# Side-chain choices in a minibinder against an actinomycete hydrolase

The target is a putative hydrolase or acyltransferase of the alpha/beta superfamily from Actinomycetota. The sequence shown may be one domain of the protein.

Target sequence: MSSELSLDATTTSLAARSLGSRPYARVFVHGFAQTSRCMGPFGDLLAESDGLLAVDAPGHGRSVEHGEASIAQGAELLCATAGRTQYIGYSMGGRISLQAAITHSELVSSLVLIGATAGIEDQQELAQRREWDYQQAELLEQVGLDAFLQSWLDQPLFVGLPEGARFETERRTNTVEGLAASLRSAGTSSMSPLWDRLHLIQCPVLVLTGERDTRYCEVAEHLVAGIGSAATHEIIAGAGHAAHLEQPEATAAAVLKFQDPTEAPIQSPTDNNNA

Starting minibinder, 76 residues: SDEEEEAERAAKKQRLNDVYQELQDAHARGASDEELDDIKDRIRQAAKDYKEVAGLQGMLLYQFFLHVDINFFYPA

This is the structural model for those sequences.
């Protein structure tokens, strides 16, 4: 069993690291200001079952050269990196993975979303969020990475994170340049909203939210309604926004139960032969 | 004293965390828009109070909570 394999970014793919042994059954895409090393026990528990690939999202970790990628361009990079597999995305990574499931449906065998949205439709809210995303990018450039990350992690949204799940050391491997580009190019305000296109998703979808993340519990119900009968929503008791980090055992169990292969027409066993 | 200043910062930071939790709790029970707006106003005040004692860190958090309408609904 290989403990780790590392892949460099290319002009058409993202940097990644492996957990567990080949073949890889899933890819994980982290949230803003994290890296592929920010999965903690959640990643370890998934890797006990099947190998997984953890990418560095555009502008993050060792994928800094892709910082100007939009969400749609990020989905293309992700699919080129991971191929046909289960896609798991947290927050920003959820937006990228959701985009991939719509535009590269042949590659997304199933989709897991953790604390994710399909974007902002109201034009006034979009404009306000765009201003905020750009202000955060400017602030990051003015105060530097360490001060910015401290403030980011001090938000009440993250008060439930265990100390070991803040990943301050791993987050510091990011760059000001990469994160600022990500805020401007792939922020929630920068994606075309996907709400009207959710019906195009045909793979099974699991939407996970923490019990305390009440706004995203509401968003999750709208996602399930838009996707239809292939989607389900599960609430993780005792968790906030980063459910996989706050309740890693319960969240991993939900993912593993969901990928039960009883729905064979949705997962093709032969895609490895076509790659 | 330095100890008194740190205690004041911690208390105001805790107040901010507490009132944000009130927003989440009120939202979960289906509180009216008027109640939610009142809580958001208290969040902005708590963030402002923290800013006055927390220097750069306080300023950064205040900017976040100045836009709590957007950031509560779209945190990611």
């Amino acid at each position: 069993m290989s403990s780790e394999l590392s892949l460099d970014a290319t002009t058409t793919s993202l940097a990644a690291r492996s957990l567990g042994s080949r073949p890889y059954a899933r890819v994980f895409v982290h949230g803003f200001a994290q890296t592929s090393r920010c999965m903690g026990p959640f990643g370890d528990l998934l890797a006990e079952s099947d190998g997984l690939l953890a990418v560095d999202a555009p502008g993050h970790g060792r994928s800094v050269e892709h910082g100007e990628a939009s969400i749609a361009q990020g989905a293309e990079l992700l699919c080129a990196t991971a191929g046909r597999t289960q896609y798991i995305g947290y927050s920003m990574g959820g937006r990228i993975s959701l985009q991939a499931a719509i535009t590269h449906s042949e590659l997304v065998s199933s989709l897991v979303l953790i604390g994710a949205t399909a974007g902002i439709e109201d034009q006034q809210e979009l404009a306000q969020r765009r201003e905020w995303d750009y202000q955060q990018a400017e602030l990051l450039e003015q105060v530097g990475l360490d001060a910015f990350l401290q403030s980011w992690l001090d938000q009440p949204l993250f008060v439930g994170l265990p100390e070991g799940a803040r990943f301050e050391t791993e987050r510091r491997t990011n760059t000001v340049e990469g994160l600022a580009a990500s805020l401007r190019s792939a922020g929630t305000s920068s994606m075309s909203p996907l709400w009207d296109r959710l019906h195009l998703i045909q793979c099974p979808v699991l939407v996970l939210t923490g019990e305390r993340d009440t706004r995203y519990c509401e968003v999750a119900e709208h996602l399930v309604a838009g996707i239809g009968s292939a989607a389900t929503h599960e609430i993780i008791a005792g968790a906030g926004h980063a459910a996989h980090l706050e309740q890693p055992e319960a969240t991993a169990a939900a993912v593993l139960k969901f990928q039960d292969p009883t729905e064979a027409p949705i997962q093709s066993p032969t895609d490895n032969n076509n790659a | 004293s330095d100890e008194e200043e740190e205690a004041e910062r911690a208390a105001k930071k805790q107040r901010l965390n507490d009132v944000y939790q009130e927003l989440q709790d009120a939202h979960a029970r289906g509180a009216s828009d008027e109640e939610l707006d009142d809580i958001k106003d208290r969040i902005r005040q708590a963030a402002k109070d923290y800013k006055e004692v927390a220097g750069l860190q306080g300023m950064l958090l205040y900017q976040f909570f100045l836009h709590v309408d957007i950031n509560f609904f779209y945190p990611a």

The site spans helices and loops. It offers nonpolar surface at Trp132, Leu139, Pro156 and Leu157, along with charged residues such as Glu125, Arg129, Asp154, Arg215 and Glu218. The binder meets it with helices 1, 3 and 4 and a C-terminal loop. Below, residues numbered up to 76 are the binder's, and all higher numbers are the target's.

All structures and outcomes here come from computation, and none reflects a measured affinity. Each round alters the template, meaning the best design so far, and is compared with it.

## Round 1: His27Ser + Phe64Tyr

In helix 1, His27 hydrogen-bonds to target Thr214 and Glu218. In helix 3, Phe64 rests against Trp132 and Gln155. His27Ser + Phe64Tyr is predicted to be neutral for binding, so the starting design remains the template.

Ser27 only grazes Glu218, while Tyr64 keeps the old ring's partners. The histidine's hydrogen bonds seem dispensable, unless the tyrosine offsets their loss.

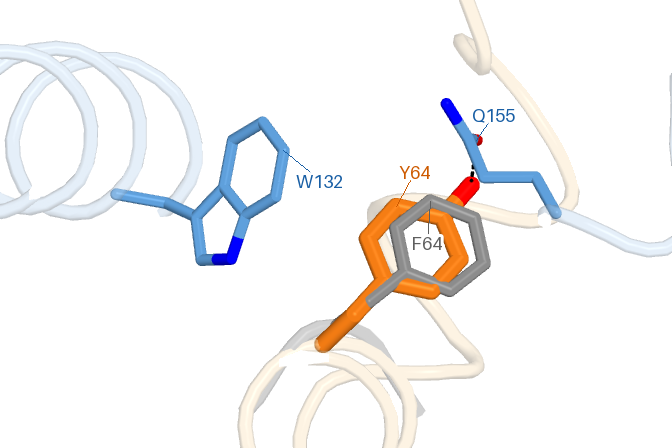
Phe64Tyr, with the old side chain in gray, the new one in orange, and target Trp132 and Gln155 in blue. In every panel, a dashed line is a polar contact in that particular model; the text follows the consensus of the predictions, so the two can differ.

## Round 2: Leu60Met + Phe64Tyr

Leu60 in helix 3 touches target Leu139, Val143 and Ser151, a turn from where Phe64 meets Trp132 and Gln155. Leu60Met + Phe64Tyr is expected to leave the strength of the complex unchanged, and is not kept.

Met60 trades Val143 for Phe148, Trp152 and Gln155, and Tyr64 shifts from Trp132 to Pro156. Helix 3 gains hydrogen bonds while helix 1 loses some packing, so the changes may cancel.

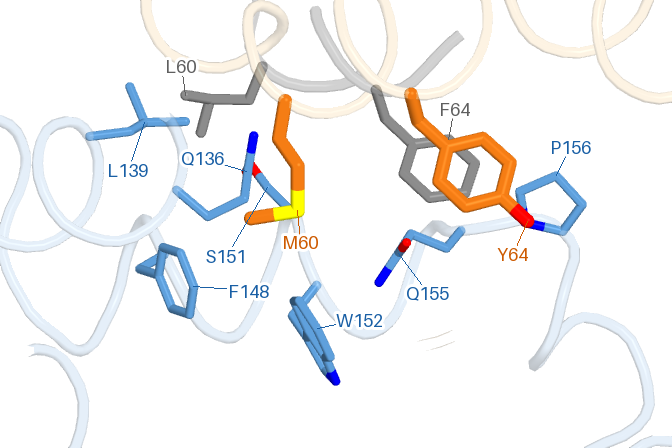
Leu60Met + Phe64Tyr among target Leu139, Phe148, Trp152, Gln155 and Pro156.

## Round 3: Phe73Lys

Here Phe73Lys is examined, replacing a helix 4 ring that lies against target Arg215. Predicted binding is greatly enhanced, and this variant becomes the template.

Lys73 forms a salt bridge with Glu125, still touches Arg215 and adds a backbone hydrogen bond to it. The binder's tail also gains contacts with Tyr216 and His241. The new charge pair probably outweighs any repulsion from the nearby arginine.

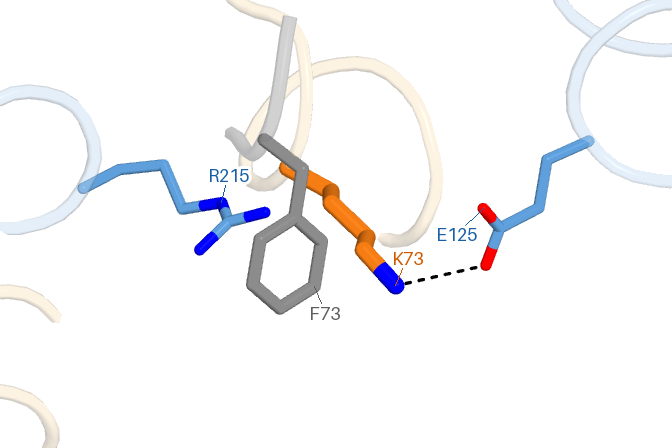
Phe73Lys with target Glu125 and Arg215.

## Round 4: Pro75Gln

Pro75, in the tail, sits against target Leu157 and Tyr216 and makes a backbone hydrogen bond to the latter. Were the binder to take on Pro75Gln, the predicted result would be weaker binding, so proline stays.

Gln75 preserves those contacts, but backbone hydrogen bonds from Lys73 to Arg215 and Ala76 to Arg129 disappear, while Ala76 bonds to Ser91. The longer, polar side chain may shift the tail.

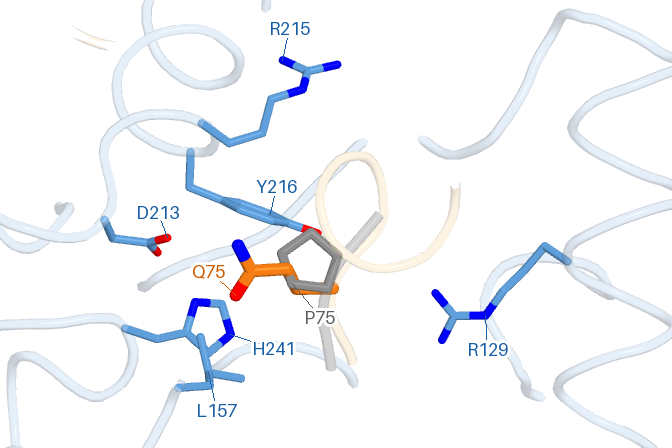
Pro75Gln amid target Arg129, Leu157, Arg215 and Tyr216.

## Round 5: Ala28His

Ala28 in helix 1 touches target Thr214. Ala28His is computed to be neutral for binding, and the template stands.

His28 meets the same threonine and finds no further partner, suggesting room for a larger side chain but little reward for it.

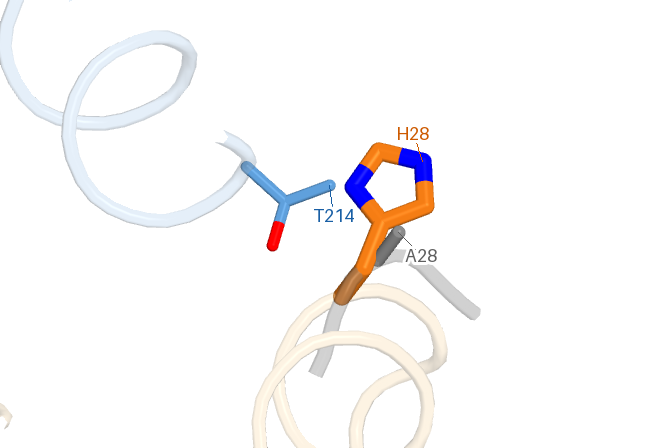
Ala28His beside target Thr214.

## Round 6: Phe64Ile + Pro75Ala

Phe64 contacts target Trp132 and Gln155, and Pro75 contacts Leu157 and Tyr216. Note that Phe64Ile + Pro75Ala is expected to leave the complex about as stable as before. Neither substitution is carried forward.

Ile64 retains the ring's partners. Ala75 gives up the proline's packing but holds the backbone hydrogen bond to Tyr216. A small residue may suit this position better than glutamine, although the paired substitution clouds the comparison.

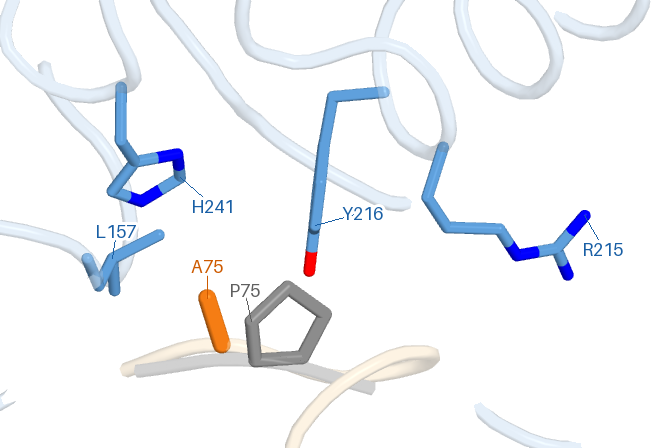
Pro75Ala with target Leu157, Arg215, Tyr216 and His241.

## Round 7: Phe64Leu + Tyr74Glu

This round examines Phe64Leu + Tyr74Glu. Phe64 lies on target Trp132 and Gln155, while Tyr74 in the tail lies on Ile120 and Glu125, hydrogen-bonding to Glu125 and, through the backbone, to Arg129. Modelled binding is diminished, and the pair is set aside.

Leu64 keeps the old contacts and adds Gln136. Glu74 leaves Ile120 and Glu125 for a salt bridge with Arg95 and hydrogen bonds to Ser91 and Tyr216. These may not repay the cost of stripping water from a carboxylate and losing the ring, but neither substitution is tested alone.

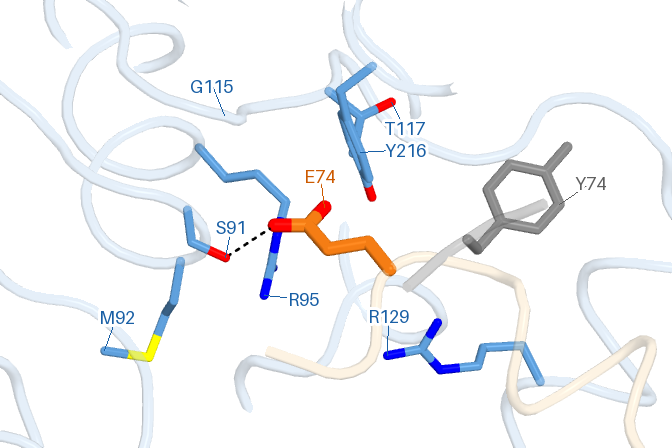
Tyr74Glu among target Ser91, Arg95, Arg129 and Tyr216.

## Round 8: His27Lys

In the template, His27 hydrogen-bonds to target Thr214 and Glu218 and leans on Arg215. With His27Lys, the expected result would be a decline in binding, so histidine is retained.

Lys27 scarcely reaches Glu218 and forms no salt bridge. Serine also forfeits the hydrogen bonds in round 1 without evident cost, so the penalty may arise from lysine's length or its positive charge near Arg215.

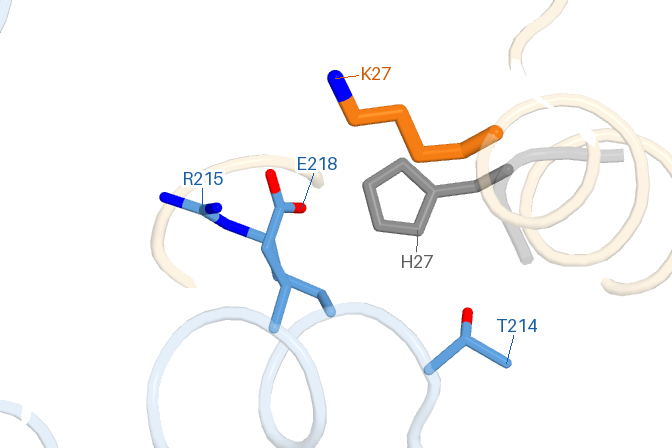
His27Lys with target Thr214, Arg215 and Glu218.

## Round 9: Tyr74Arg

Tyr74 engages target Ile120, Glu125 and Arg129. Tyr74Arg is predicted to be strongly unfavorable for binding and is not adopted.

Arg74 finds no stable partner. The salt bridge from Lys73 to Glu125 is lost too, as is the contact of Pro75 with Leu157. Tyrosine therefore appears to seat the surrounding segment, a role for which a cation near Arg129 may be poorly suited.

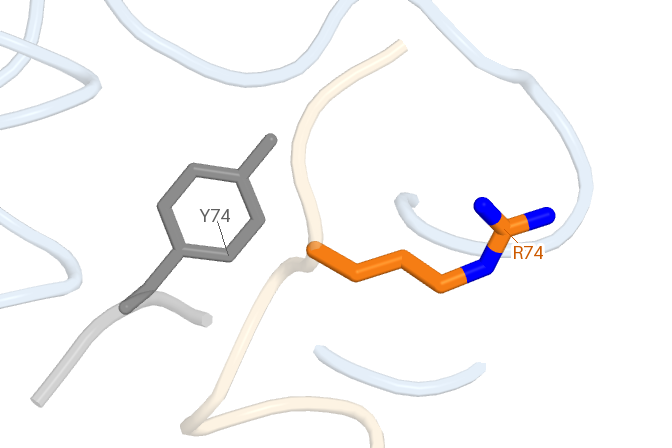
Tyr74Arg, with the old binder laid onto the new pose and no target residue near enough to draw.

## Round 10: Leu60Arg + Tyr74Pro

Leu60 rests on target Leu139 and Ser151, and Tyr74 on Ile120 and Glu125. Leu60Arg + Tyr74Pro is expected to weaken the complex severely, and the template is unchanged.

The binder's placement is too uncertain for new contacts to be assigned. Arginine brings charge to a largely nonpolar patch, while proline removes the aromatic ring and restricts the backbone. Either could be responsible.

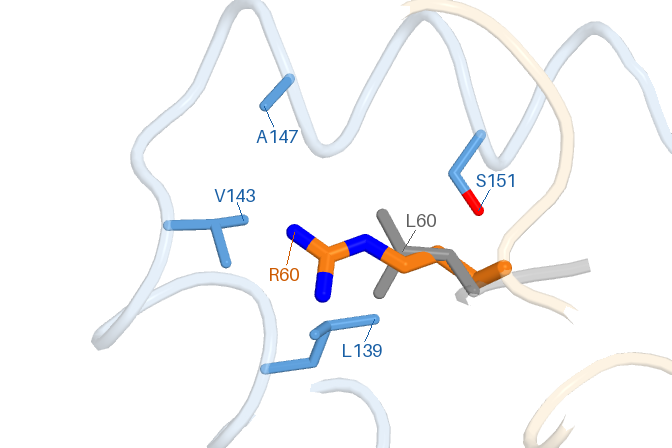
Leu60Arg with target Leu139, Val143, Ala147 and Ser151.

## Round 11: Phe64Met

Here Phe64Met is examined alone, at the contact with target Trp132 and Gln155. Computed binding is enhanced, and Met64 joins Lys73 in the template.

Methionine keeps those partners, extends to Gln136, Ser151 and Trp152, and makes a backbone hydrogen bond to Trp132. Its flexible, unbranched chain probably follows this surface more closely than a ring or a branched chain can.

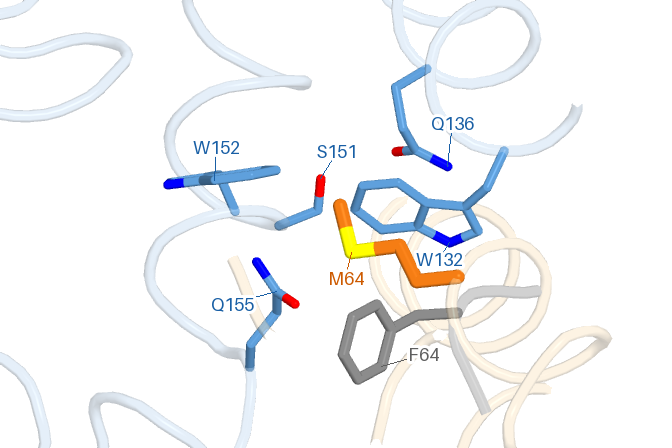
Phe64Met among target Trp132, Gln136, Ser151, Trp152 and Gln155.

## Round 12: Phe65Leu + Asn71Thr

Phe65 in helix 3 lies against target Pro156, while Asn71 in helix 4 only brushes Trp132 and Gln155. Were the binder to take on Phe65Leu + Asn71Thr, the predicted result would be improved binding. Both enter the template.

Leu65 maintains the Pro156 contact, Thr71 settles against Trp132, and Met64 now reaches Phe148. Threonine's methyl group may suit the indole ring better than an amide does, though the credit cannot be divided between the substitutions.

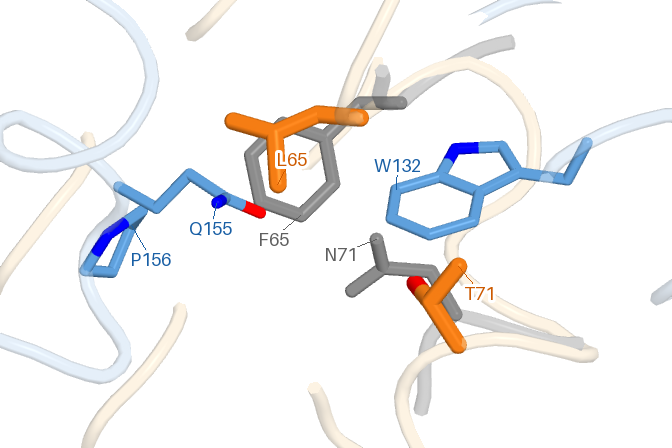
Phe65Leu + Asn71Thr with target Trp132, Gln155 and Pro156.

## Round 13: Thr71Leu + Phe72Ser

Thr71 contacts target Trp132, and its neighbor Phe72 lies along Arg215. Thr71Leu + Phe72Ser is modelled as unfavorable for binding and is dropped.

Leu71 still meets Trp132, but Ser72 makes only a glancing contact with Arg215. In helix 1, Gln24 and His27 lose hydrogen bonds to the Arg212 backbone and Thr214, respectively. Removing the ring plausibly loosens this region, although leucine may also contribute.

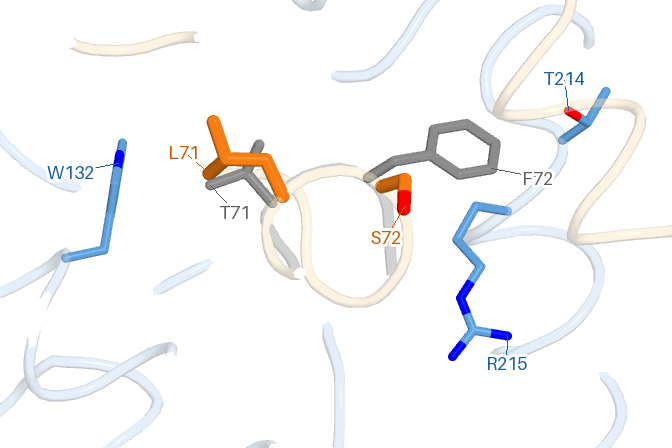
Thr71Leu + Phe72Ser with target Trp132, Thr214 and Arg215.

## Round 14: Ile70Val

Ile70 in helix 4 lies across target Glu125, Gln128 and Arg129. Note that Ile70Val is expected to leave affinity essentially unchanged, so isoleucine stays.

Valine, one carbon smaller, loses Glu125 but keeps Gln128 and Arg129. That remaining packing appears sufficient.

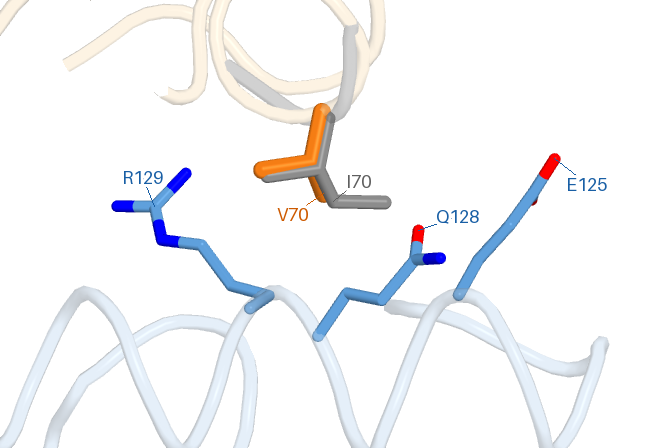
Ile70Val beside target Glu125, Gln128 and Arg129.

## Round 15: Asp69Lys

Asp69Lys reverses the charge of a helix 4 residue that just skims target Gln128. Predicted binding is unaffected, and the template stands.

Lys69 makes no lasting contact with the target. The position probably faces mostly solvent, where either charge is acceptable.

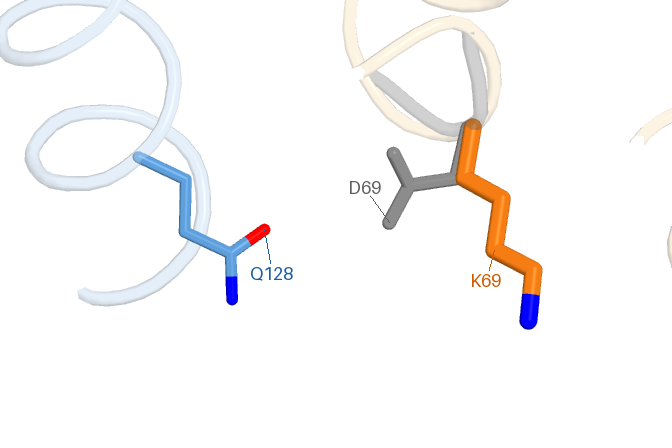
Asp69Lys near target Gln128.

## Round 16: Ile70Gln

Ile70Gln places an amide where isoleucine meets target Glu125, Gln128 and Arg129. Were the binder to carry it, the computed result would be reduced binding, so it is not kept.

Gln70 touches the same residues as valine and adds a hydrogen bond to Gln128, yet Tyr74 loses packing with Glu125, and Pro75 exchanges Arg215 for His241. A branched, nonpolar residue may support the tail better. An added hydrogen bond need not help, since it replaces bonds to water.

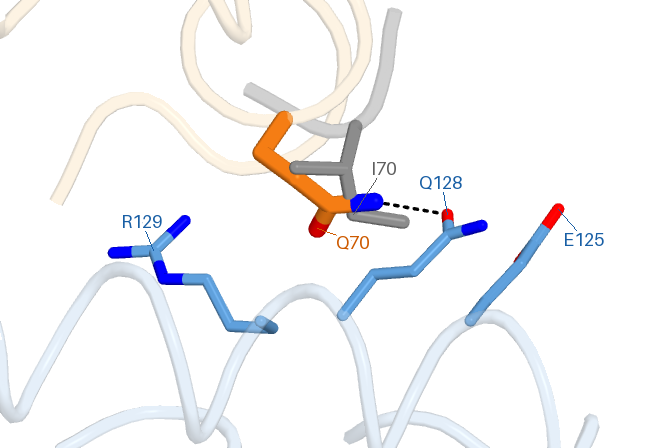
Ile70Gln beside target Glu125, Gln128 and Arg129.

## Round 17: Lys13Leu

Lys13 in helix 1 forms a salt bridge with target Asp154. Lys13Leu is predicted to be neutral for binding, and lysine is retained.

Leu13 hardly contacts the aspartate. This salt bridge apparently contributes little, perhaps because water competes effectively for both charges.

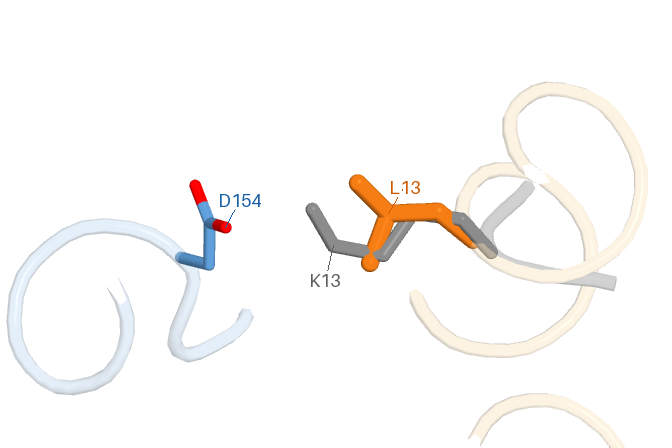
Lys13Leu beside target Asp154.

## The resulting design and what the target wants

The best design is the template from round 12, carrying Phe64Met + Phe65Leu + Asn71Thr + Phe73Lys. It is predicted to bind far better than the starting design, and its interface is modelled with confidence.

Final sequence: SDEEEEAERAAKKQRLNDVYQELQDAHARGASDEELDDIKDRIRQAAKDYKEVAGLQGMLLYQMLLHVDITFKYPA

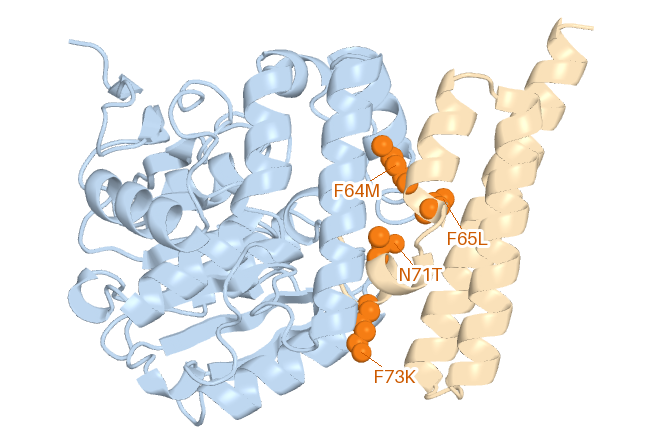
The whole final complex, with the target in pale blue, the binder in pale orange and side chains that differ from the start as orange spheres.

The predictions place most weight on the binder's helix 4 and tail. They favor lysine at 73, paired with target Glu125, and tyrosine at 74, against Ile120 and Glu125. Around these, they favor isoleucine or valine at 70 and proline, or possibly alanine, at 75. Paired substitutions give more tentative support to threonine at 71 against Trp132 and phenylalanine at 72 against Arg215.

On helix 3, the predictions favor nonpolar packing: methionine at 64 among target Trp132, Phe148 and Trp152, with leucine or methionine apparently acceptable at 60 and leucine at 65 against Pro156. Binder positions 13, 28 and 69 tolerate the substitutions tried.

The predictions argue against replacing Tyr74 with a charged residue, placing glutamine at 70 or 75, or placing lysine at 27. Arginine at 60, proline at 74, leucine at 71 and serine at 72 also warrant caution, although each is seen only as part of a pair.